# Side-chain edits in a minibinder against a Fagales glutathione transferase

The target was a glutathione transferase from Fagales.

Target sequence: MWIWSQKEGYCLPAIFKACWGEEKEHEKALEEATELLQFLENELKEKRYFGGETVGLLDIAANIIGYWLGVFEEASGTELLTREKFPKLCNWANEFVSVSAIKENLPPREKLIAYLRNRFGVGTASKYTRHL

Starting binder sequence: QLWKIVLRYLKDLAKYFGLKEFDEFENYVRFMYRLVVKEFKKNGMKKDLKEFKKEFKKLYKEFFG

This is the structural model for those sequences.
């Protein structure tokens, strides 16, 4: 909640740099994104939703983490929101975006991943992996 | 204000990720509008609803108008 209200553009520019940024900016951006995710994991630990017992505006805003981040990770080969580090947040993301009304209105995932790969190429972290 | 965070995300998706040119982006932006409006109406938040509609209209025109 507190980080969400940060006026200086918290947000997607740091995630973009973590996924496709230059090597210098990539490491710094990974750190910033990890700190945000850790804060959200802690914020959720005893709640069903960020808004408490029911889905609220904060959960709607956090859909950017619940859906888009996973798309960016897959398109770029970046690991940020992992079940090893953020199990509760991952479970929340799955549950929330699986609601029928939300699921039916999200962009088509495969088409979106292809678009991002075509536009930005492989991500910065993908240079260090391979394979299987 | 949480709805301002939503508008910020839409702007960043359009700018940094180049999503203004993705076919389904306009539909997604409209969906996010309806979702926030529904939440404000459910909770009787008339002042926030009025402000959100005003700022969303500016953003939408910037993106697609």
């Amino acid at each position: 909640m507190w980080i969400w209200s940060q006026k200086e553009g918290y947000c997607l520019p740091a995630i973009f740099k973590a996924c496709w940024g230059e090597e210098k900016e990539h490491e710094k951006a990974l750190e910033e994104a990890t700190e945000l995710l850790q804060f959200l994991e802690n914020e959720l630990k005893e709640k069903r939703y960020f808004g408490g017992e029911t889905v609220g505006l904060l959960d709607i805003a956090a859909n950017i983490i619940g859906y888009w981040l996973g798309v960016f990770e897959e398109a770029s080969g970046t690991e940020l929101l992992t079940r090893e580090k953020f199990p509760k947040l991952c479970n929340w993301a799955n549950e929330f975006v699986s609601v029928s009304a939300i699921k039916e209105n999200l962009p088509p995932r495969e088409k979106l991943i292809a678009y991002l790969r075509n536009r930005f190429g492989v991500g910065t972290a993908s240079k260090y992996t391979r394979h299987l | 204000q949480l709805w301002k965070i939503v508008l910020r995300y839409l702007k960043d998706l359009a700018k940094y990720f180049g999503l203004k040119e993705f076919d389904e982006f306009e539909n997604y932006v409209r969906f996010m509008y309806r979702l926030v409006v529904k939440e404000f109406k459910k909770n009787g938040m008339k002042k926030d609803l009025k402000e959100f509609k005003k700022e969303f209209k500016k953003l939408y025109k910037e993106f697609f108008g």

All structures and binding effects here were predicted by a model, and experiments might show otherwise.

## Y9F/L35V

The predicted effect of Y9F/L35V on the starting design was neutral. In the binder's first helix, Y9 had rested against target C11, L12 and I64. Phenylalanine, lacking the hydroxyl, kept L12 and I64 and exchanged C11 for target N63 and W68. In the second helix, the shorter V35 still reached target I60. Both edits preserved nonpolar contact, which may explain the tolerance. The starting design remained the running best.

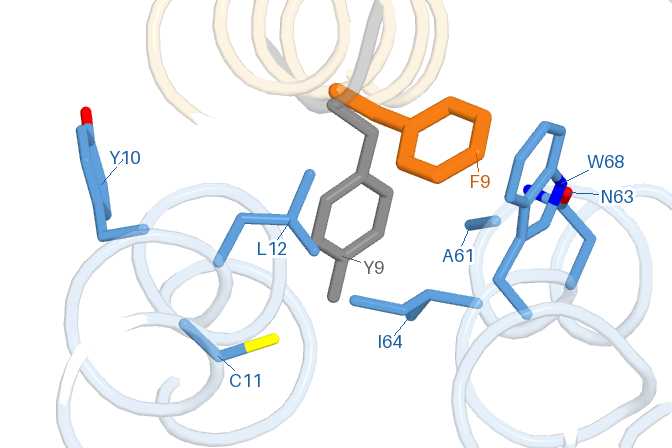
Binder Y9F near target L12, N63, I64 and W68, with the old side chain gray, the new one orange and target residues blue. Throughout, dashed lines are the polar contacts of just the one model drawn; a bond that most other predictions lack is treated as absent in the text.

## E24I/L35Y

E24I/L35Y had a negative predicted effect. Binder E24, at the start of the second helix, had formed a salt bridge with target K111, whereas isoleucine lay against target P107 and P108 with no charge to offer the lysine. Binder Y35 retained target I60 and added contact with V55, including a hydrogen bond to its backbone. Losing the polar partner for K111 was a plausible cost, though the edits were not tested separately.

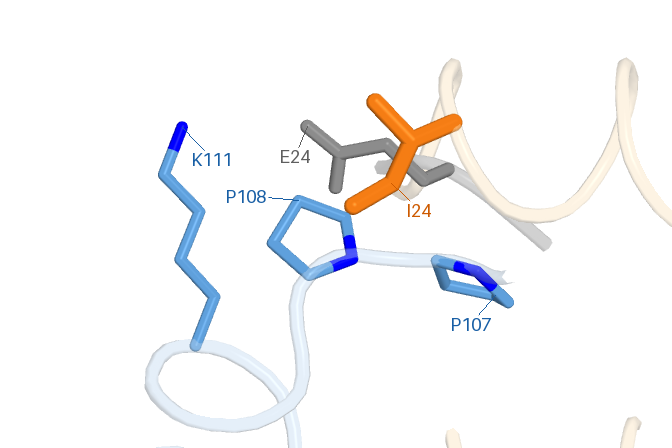
Binder E24I beside target P107, P108 and K111.

## L2Q/F31V

For L2Q/F31V, the predicted effect was negative. Both positions kept their neighbours: target L57 and L58 for binder residue 2, and target I102 and N105 for residue 31 in the second helix. However, glutamine put a polar amide beside leucines, and valine offered less surface than a ring. Either could have mattered, as could the lost salt bridge from binder D23 to target K111 and hydrogen bond from binder R34 to target N105.

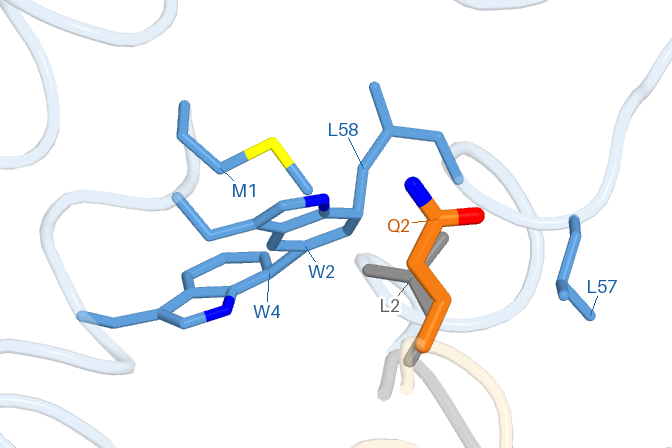
Binder L2Q near target W4, L57 and L58.

## L2Y/L19I

The design carrying L2Y/L19I came out negative in the prediction. Binder Y2 held on to target L57 and L58 and also reached W4. In the loop between the binder's helices, L19 had lain against target W68 and Y115, but isoleucine found no stable partner. Its branch sits closer to the backbone, a shape that may have suited these aromatic neighbours less well.

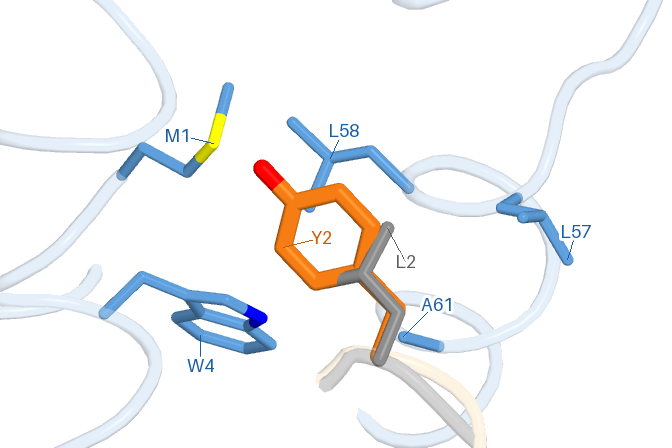
Binder L2Y among target W4, L57, L58 and A61.

## G18L/Y28V

G18L/Y28V left predicted binding essentially unchanged. In the binder's loop, L18 preserved glycine's backbone hydrogen bond to target Y115 and added contact with R119 and F120. In the second helix, V28 still touched target W68 and P107 but could not make tyrosine's hydrogen bond to W68. A gain may have offset a loss, or both may have been minor. Neither edit was carried forward.

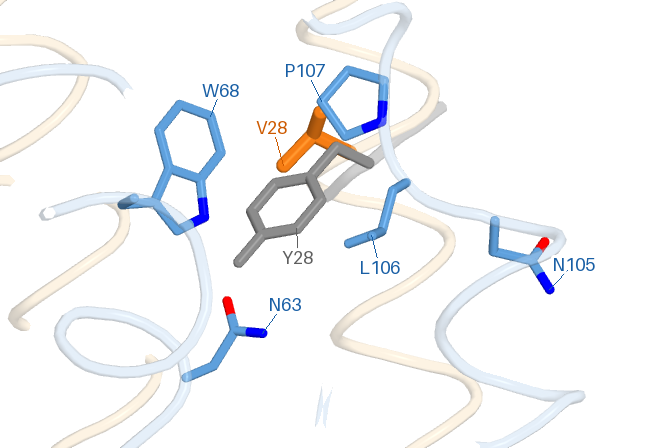
Binder Y28V near target N63, W68 and P107.

## F17E/L19M

The predicted effect of F17E/L19M was strongly negative. At the end of the first helix, binder F17 had nestled among target L12, F16, W20, F72 and L116. Glutamate gave up this whole hydrophobic cluster, making only a backbone hydrogen bond to target Y115. Binder M19 kept leucine's contacts with target W68 and Y115, so the likelier cause was replacing a ring with a carboxylate, which is costly to bury.

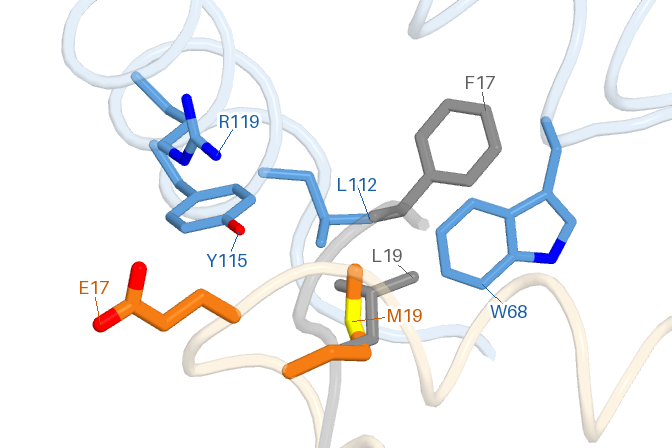
Binder F17E/L19M near target W68, L112, Y115 and R119, with the old binder overlaid on the new pose.

## L2W/Y16I

With L2W/Y16I, the predicted effect was neutral. The binder's new tryptophan kept target L57 and traded L58 for the target's own W2. Late in the first helix, Y16 had touched target P13, while I16 made backbone hydrogen bonds to target Y115 and R119. Binder F17 left target L12, F16 and W20 for W68 and L112, suggesting that its ring could use other hydrophobic partners. The running best stood.

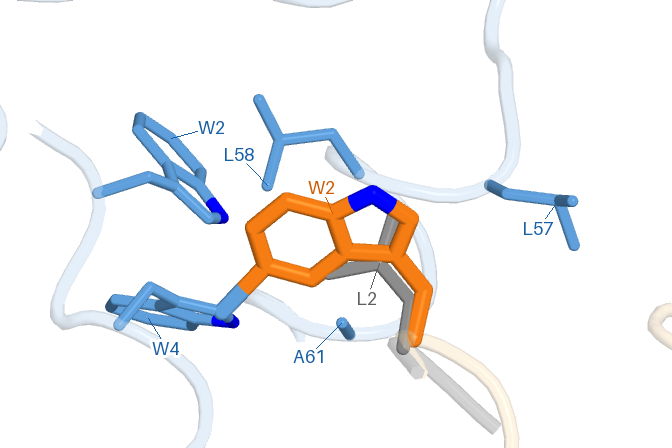
Binder L2W beside target W2, W4, L57 and L58.

## L13D/F31M

L13D/F31M made no appreciable difference to predicted binding. In the first helix, binder L13 had contacted target L12, I64, W68 and F72, and aspartate retained only L12. Binder M31, flexible and nonpolar, preserved the contacts with target I102 and N105. Binder F22 and E24 gained target P107, but the contacts did not readily explain why losing the leucine cost so little. The edits were not retained.

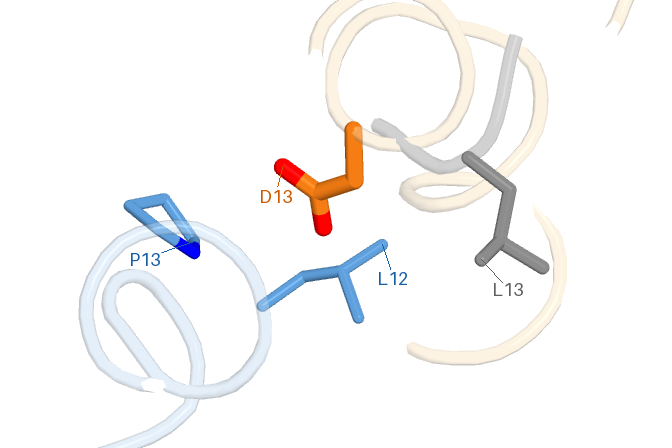
Binder L13D near target L12 and P13, with the old binder overlaid on the new pose.

## Y9N/Y28D

The prediction for Y9N/Y28D was neutral. Binder N9 stayed against target L12 and I64, lost C11 and formed a hydrogen bond to the backbone of target A61. Binder D28 remained beside target W68 and P107 without the hydrogen bond to W68. Neither tyrosine ring appeared essential in the starting design, which continued as the running best.

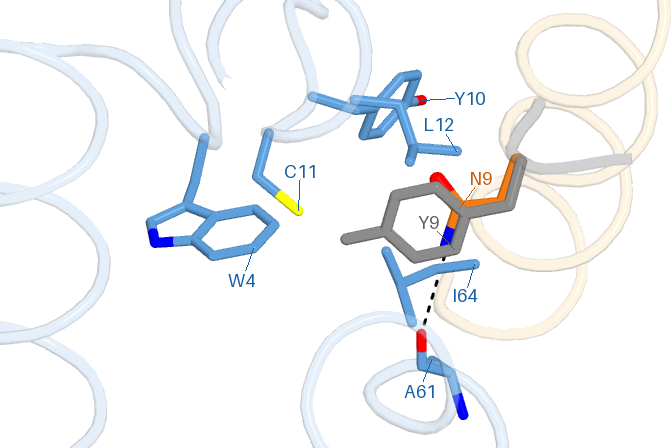
Binder Y9N near target C11, L12, A61 and I64.

## F17P/Y28R

F17P/Y28R had a strongly negative predicted effect. The binder could not be placed reliably on the target, so its new contacts were unknown. Proline removed the ring that had occupied the target's hydrophobic cluster and, lacking a backbone NH, may have disturbed the end of the helix. Arginine brought a long, charged side chain to a position that had faced target W68 and P107. Either edit could have been responsible.

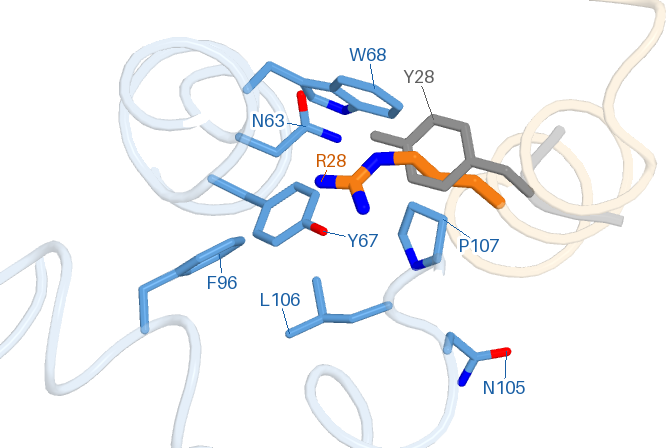
Binder Y28R with target N63, Y67, W68 and P107.

## Q1S/F40L

The predicted effect of Q1S/F40L was positive. Neither glutamine nor serine at the binder's N-terminus made lasting contact with the target. Late in the second helix, F40 had leaned on target L57, which the smaller leucine only grazed. Elsewhere, binder Y9 gained target A61. These small shifts did not account for the improvement. The design became the running best, and both edits were carried forward.

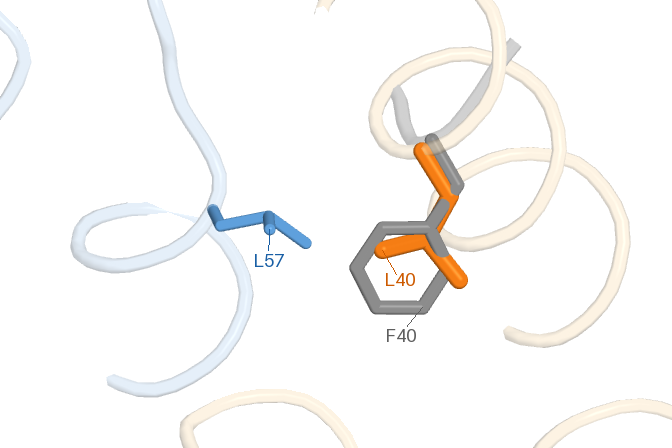
Binder F40L beside target L57.

## F17V/K42Y

Against the new running best, F17V/K42Y was negative in its predicted effect. Binder F17 had touched target L12, F16, W20 and F72, whereas valine met W68 and L112. Binder G18 also lost its backbone hydrogen bond to target Y115. In the second helix, K42 had merely brushed target T54, and tyrosine had no consistent partner. The more probable explanation was that valine, although hydrophobic, was too small to replace the ring.

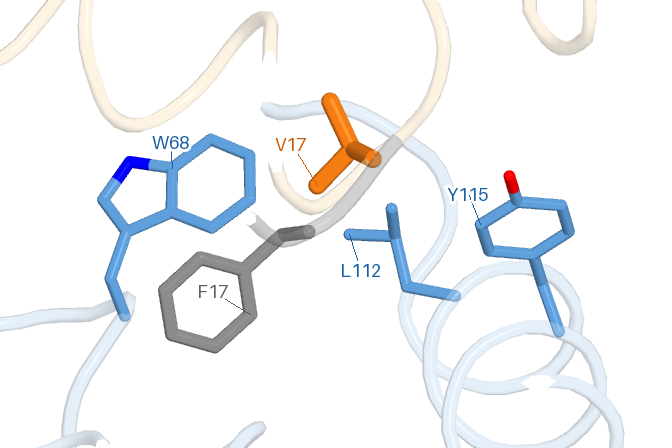
Binder F17V near target W68, L112 and Y115, with the old binder overlaid on the new pose.

## Y9E/E24Y

Y9E/E24Y produced a positive predicted effect. Binder E9 gave up target A61 but stayed against L12 and I64 and gained a hydrogen bond to target N63. Binder Y24 kept target P108 and K111, added P107, and replaced the salt bridge to K111 with a hydrogen bond. Binder D23 also lost its salt bridge to that lysine.

Aromatic rings sit well against proline, so tyrosine may have offered both nonpolar surface and the polar group that isoleucine had lacked here. Neither edit could be credited alone, and both passed into the running best.

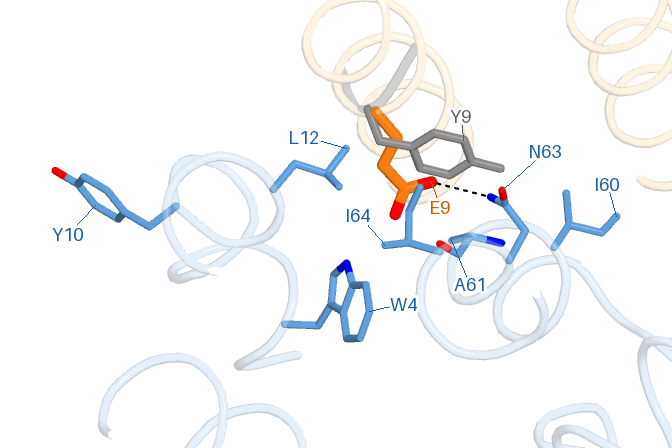
Binder Y9E among target L12, A61, N63 and I64.

## L13M/E39F

For L13M/E39F, the prediction was negative. Binder M13 kept target I64 and W68 but lost L12 and F72. In the second helix, F39 kept glutamate's contacts with target G56 and L57 but lost I60. The hydrogen bond from binder E9 to target N63 also disappeared. Since aspartate had earlier been tolerated at binder position 13, reduced contact there was not a sufficient explanation.

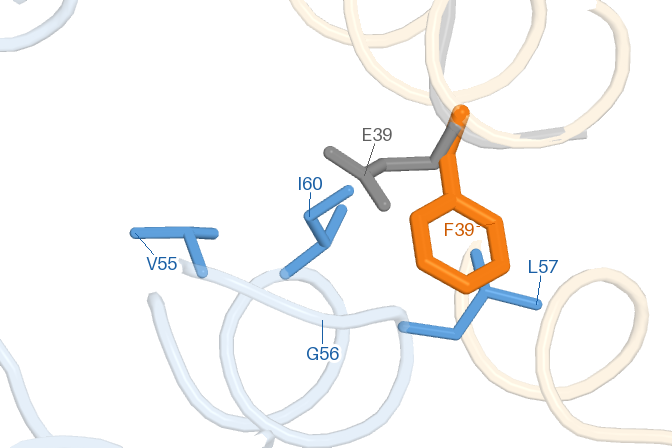
Binder E39F near target V55, G56, L57 and I60.

## R8K/F17Y

R8K/F17Y was neutral in its predicted effect. In the first helix, binder residue 8 kept its charge while moving from target E8 to Y10. Binder Y17 lost target L116 but stayed among L12, F16, W20 and F72, and hydrogen-bonded to the backbones of target L12 and F16. The cluster apparently accepted a ring whose hydroxyl could find partners. The running best kept R8 and F17.

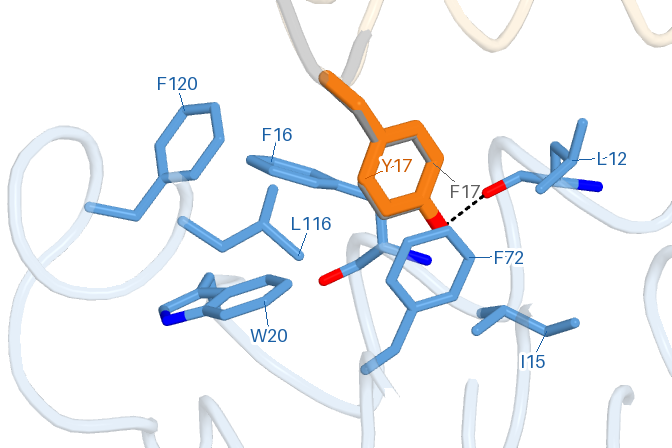
Binder F17Y among target L12, F16, W20, F72 and L116.

## Y28R/N43M

A strongly negative predicted effect followed from Y28R/N43M. In the running best, binder Y28 hydrogen-bonded to target N63 and W68 and lay against W68 and P107. Arginine kept only the bond to N63, and binder R34 lost its bond to target N105. Binder M43 reached target L57, where asparagine had made no regular contact. Arginine was the likelier liability, perhaps because its length and positive charge fitted poorly where the shorter valine and aspartate had been tolerated.

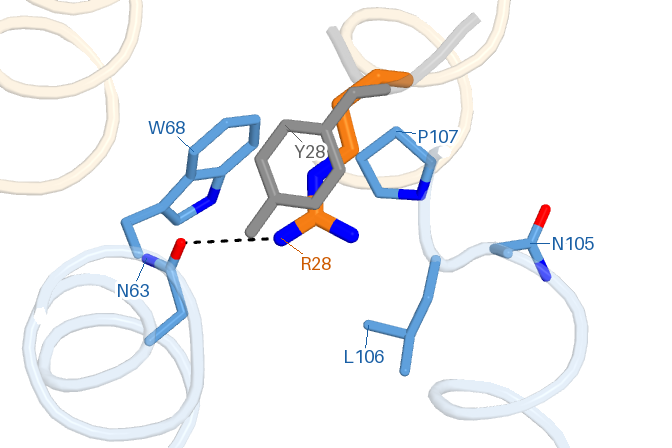
Binder Y28R near target N63, W68, N105 and P107.

## Y16I/Y28D

The predicted effect of Y16I/Y28D was negative. Binder I16 kept target F16, exchanged P13 for L12 and F120, and made a backbone hydrogen bond to target R119. Binder D28 left target N63, W68 and P107 for N105 and L106, bonding backbone to backbone with N105. Binder F22 lost target L112 and Y115, and binder Y24 lost target P107. Each edit had appeared in a neutral design before, so their cost seemed to depend on the surrounding sequence.

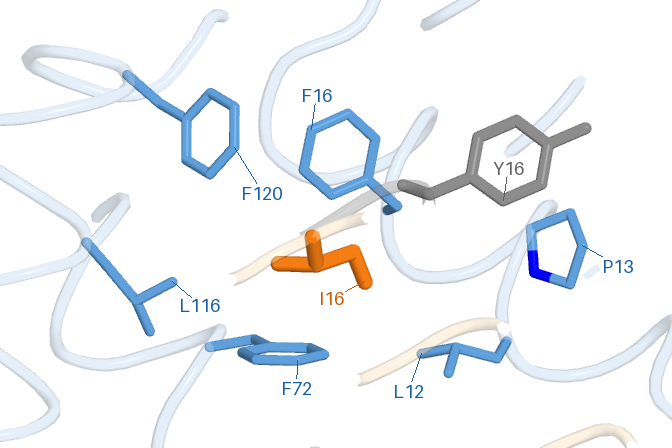
Binder Y16I near target L12, P13, F16 and F120.

## E9T/F31Y

E9T/F31Y gave a negative predicted effect. The shorter binder T9 scarcely reached target L12 and I64 and lacked the hydrogen bond to N63. Binder Y31 preserved contact with target A101, I102 and N105 and added a hydrogen bond to the A101 backbone. Phenylalanine, asparagine and glutamate at position 9 had all maintained contact with target L12 and I64, which pointed to threonine's limited reach as a possible cause.

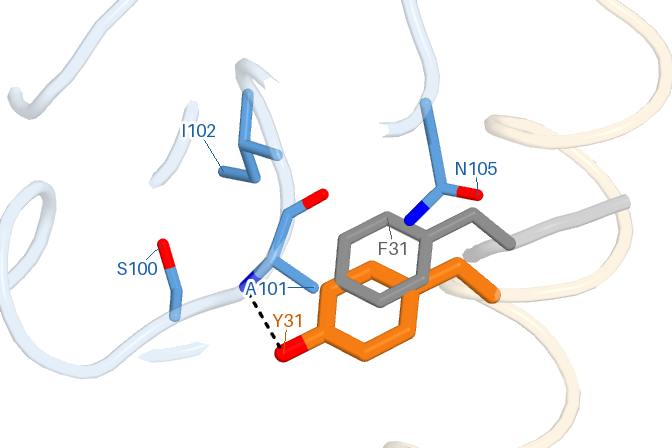
Binder F31Y beside target A101, I102 and N105.

## Q1S/Y9E/E24Y/F40L

The best design overall carried Q1S/Y9E/E24Y/F40L. Relative to the start, the predicted effect was strongly positive, and the interface was modelled with confidence.

Final binder sequence: SLWKIVLRELKDLAKYFGLKEFDYFENYVRFMYRLVVKELKKNGMKKDLKEFKKEFKKLYKEFFG

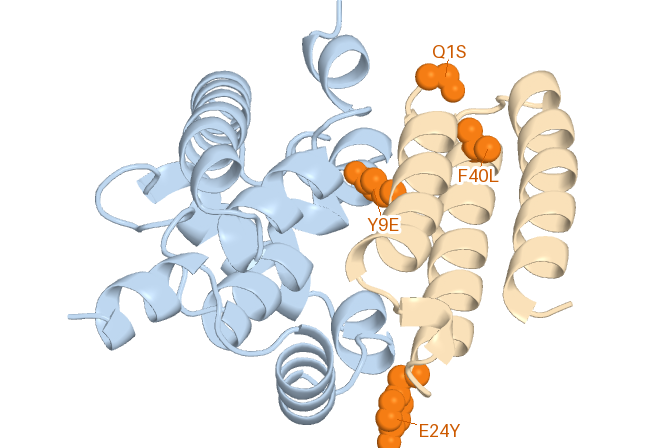
The whole final complex, with the target pale blue, the binder pale orange and the side chains of Q1S/Y9E/E24Y/F40L as orange spheres.

## What the predictions favored

The clearest preference was for an aromatic ring at binder position 17, facing target L12, F16, W20 and F72. Phenylalanine and tyrosine both served. Tyrosine at binder position 28 bridged target N63, W68 and P107, although smaller residues were tolerated there in the starting sequence.

The predictions also favored side chains that combined close contact with a hydrogen bond: glutamate at binder position 9, against target L12, N63 and I64, together with tyrosine at 24, against target P107, P108 and K111. Nonpolar binder residues L2, L13, L19, F22 and F31 supplied much of the surrounding interface. Binder S1 and L40 were favored as a pair, for no evident structural reason.

Because edits came in pairs, the choices to avoid were inferences. Chief among them were glutamate, proline or valine at binder position 17 and arginine at 28. More tentatively, the predictions disfavored threonine at 9, isoleucine at 19, and a residue at 24 with no polar group for target K111.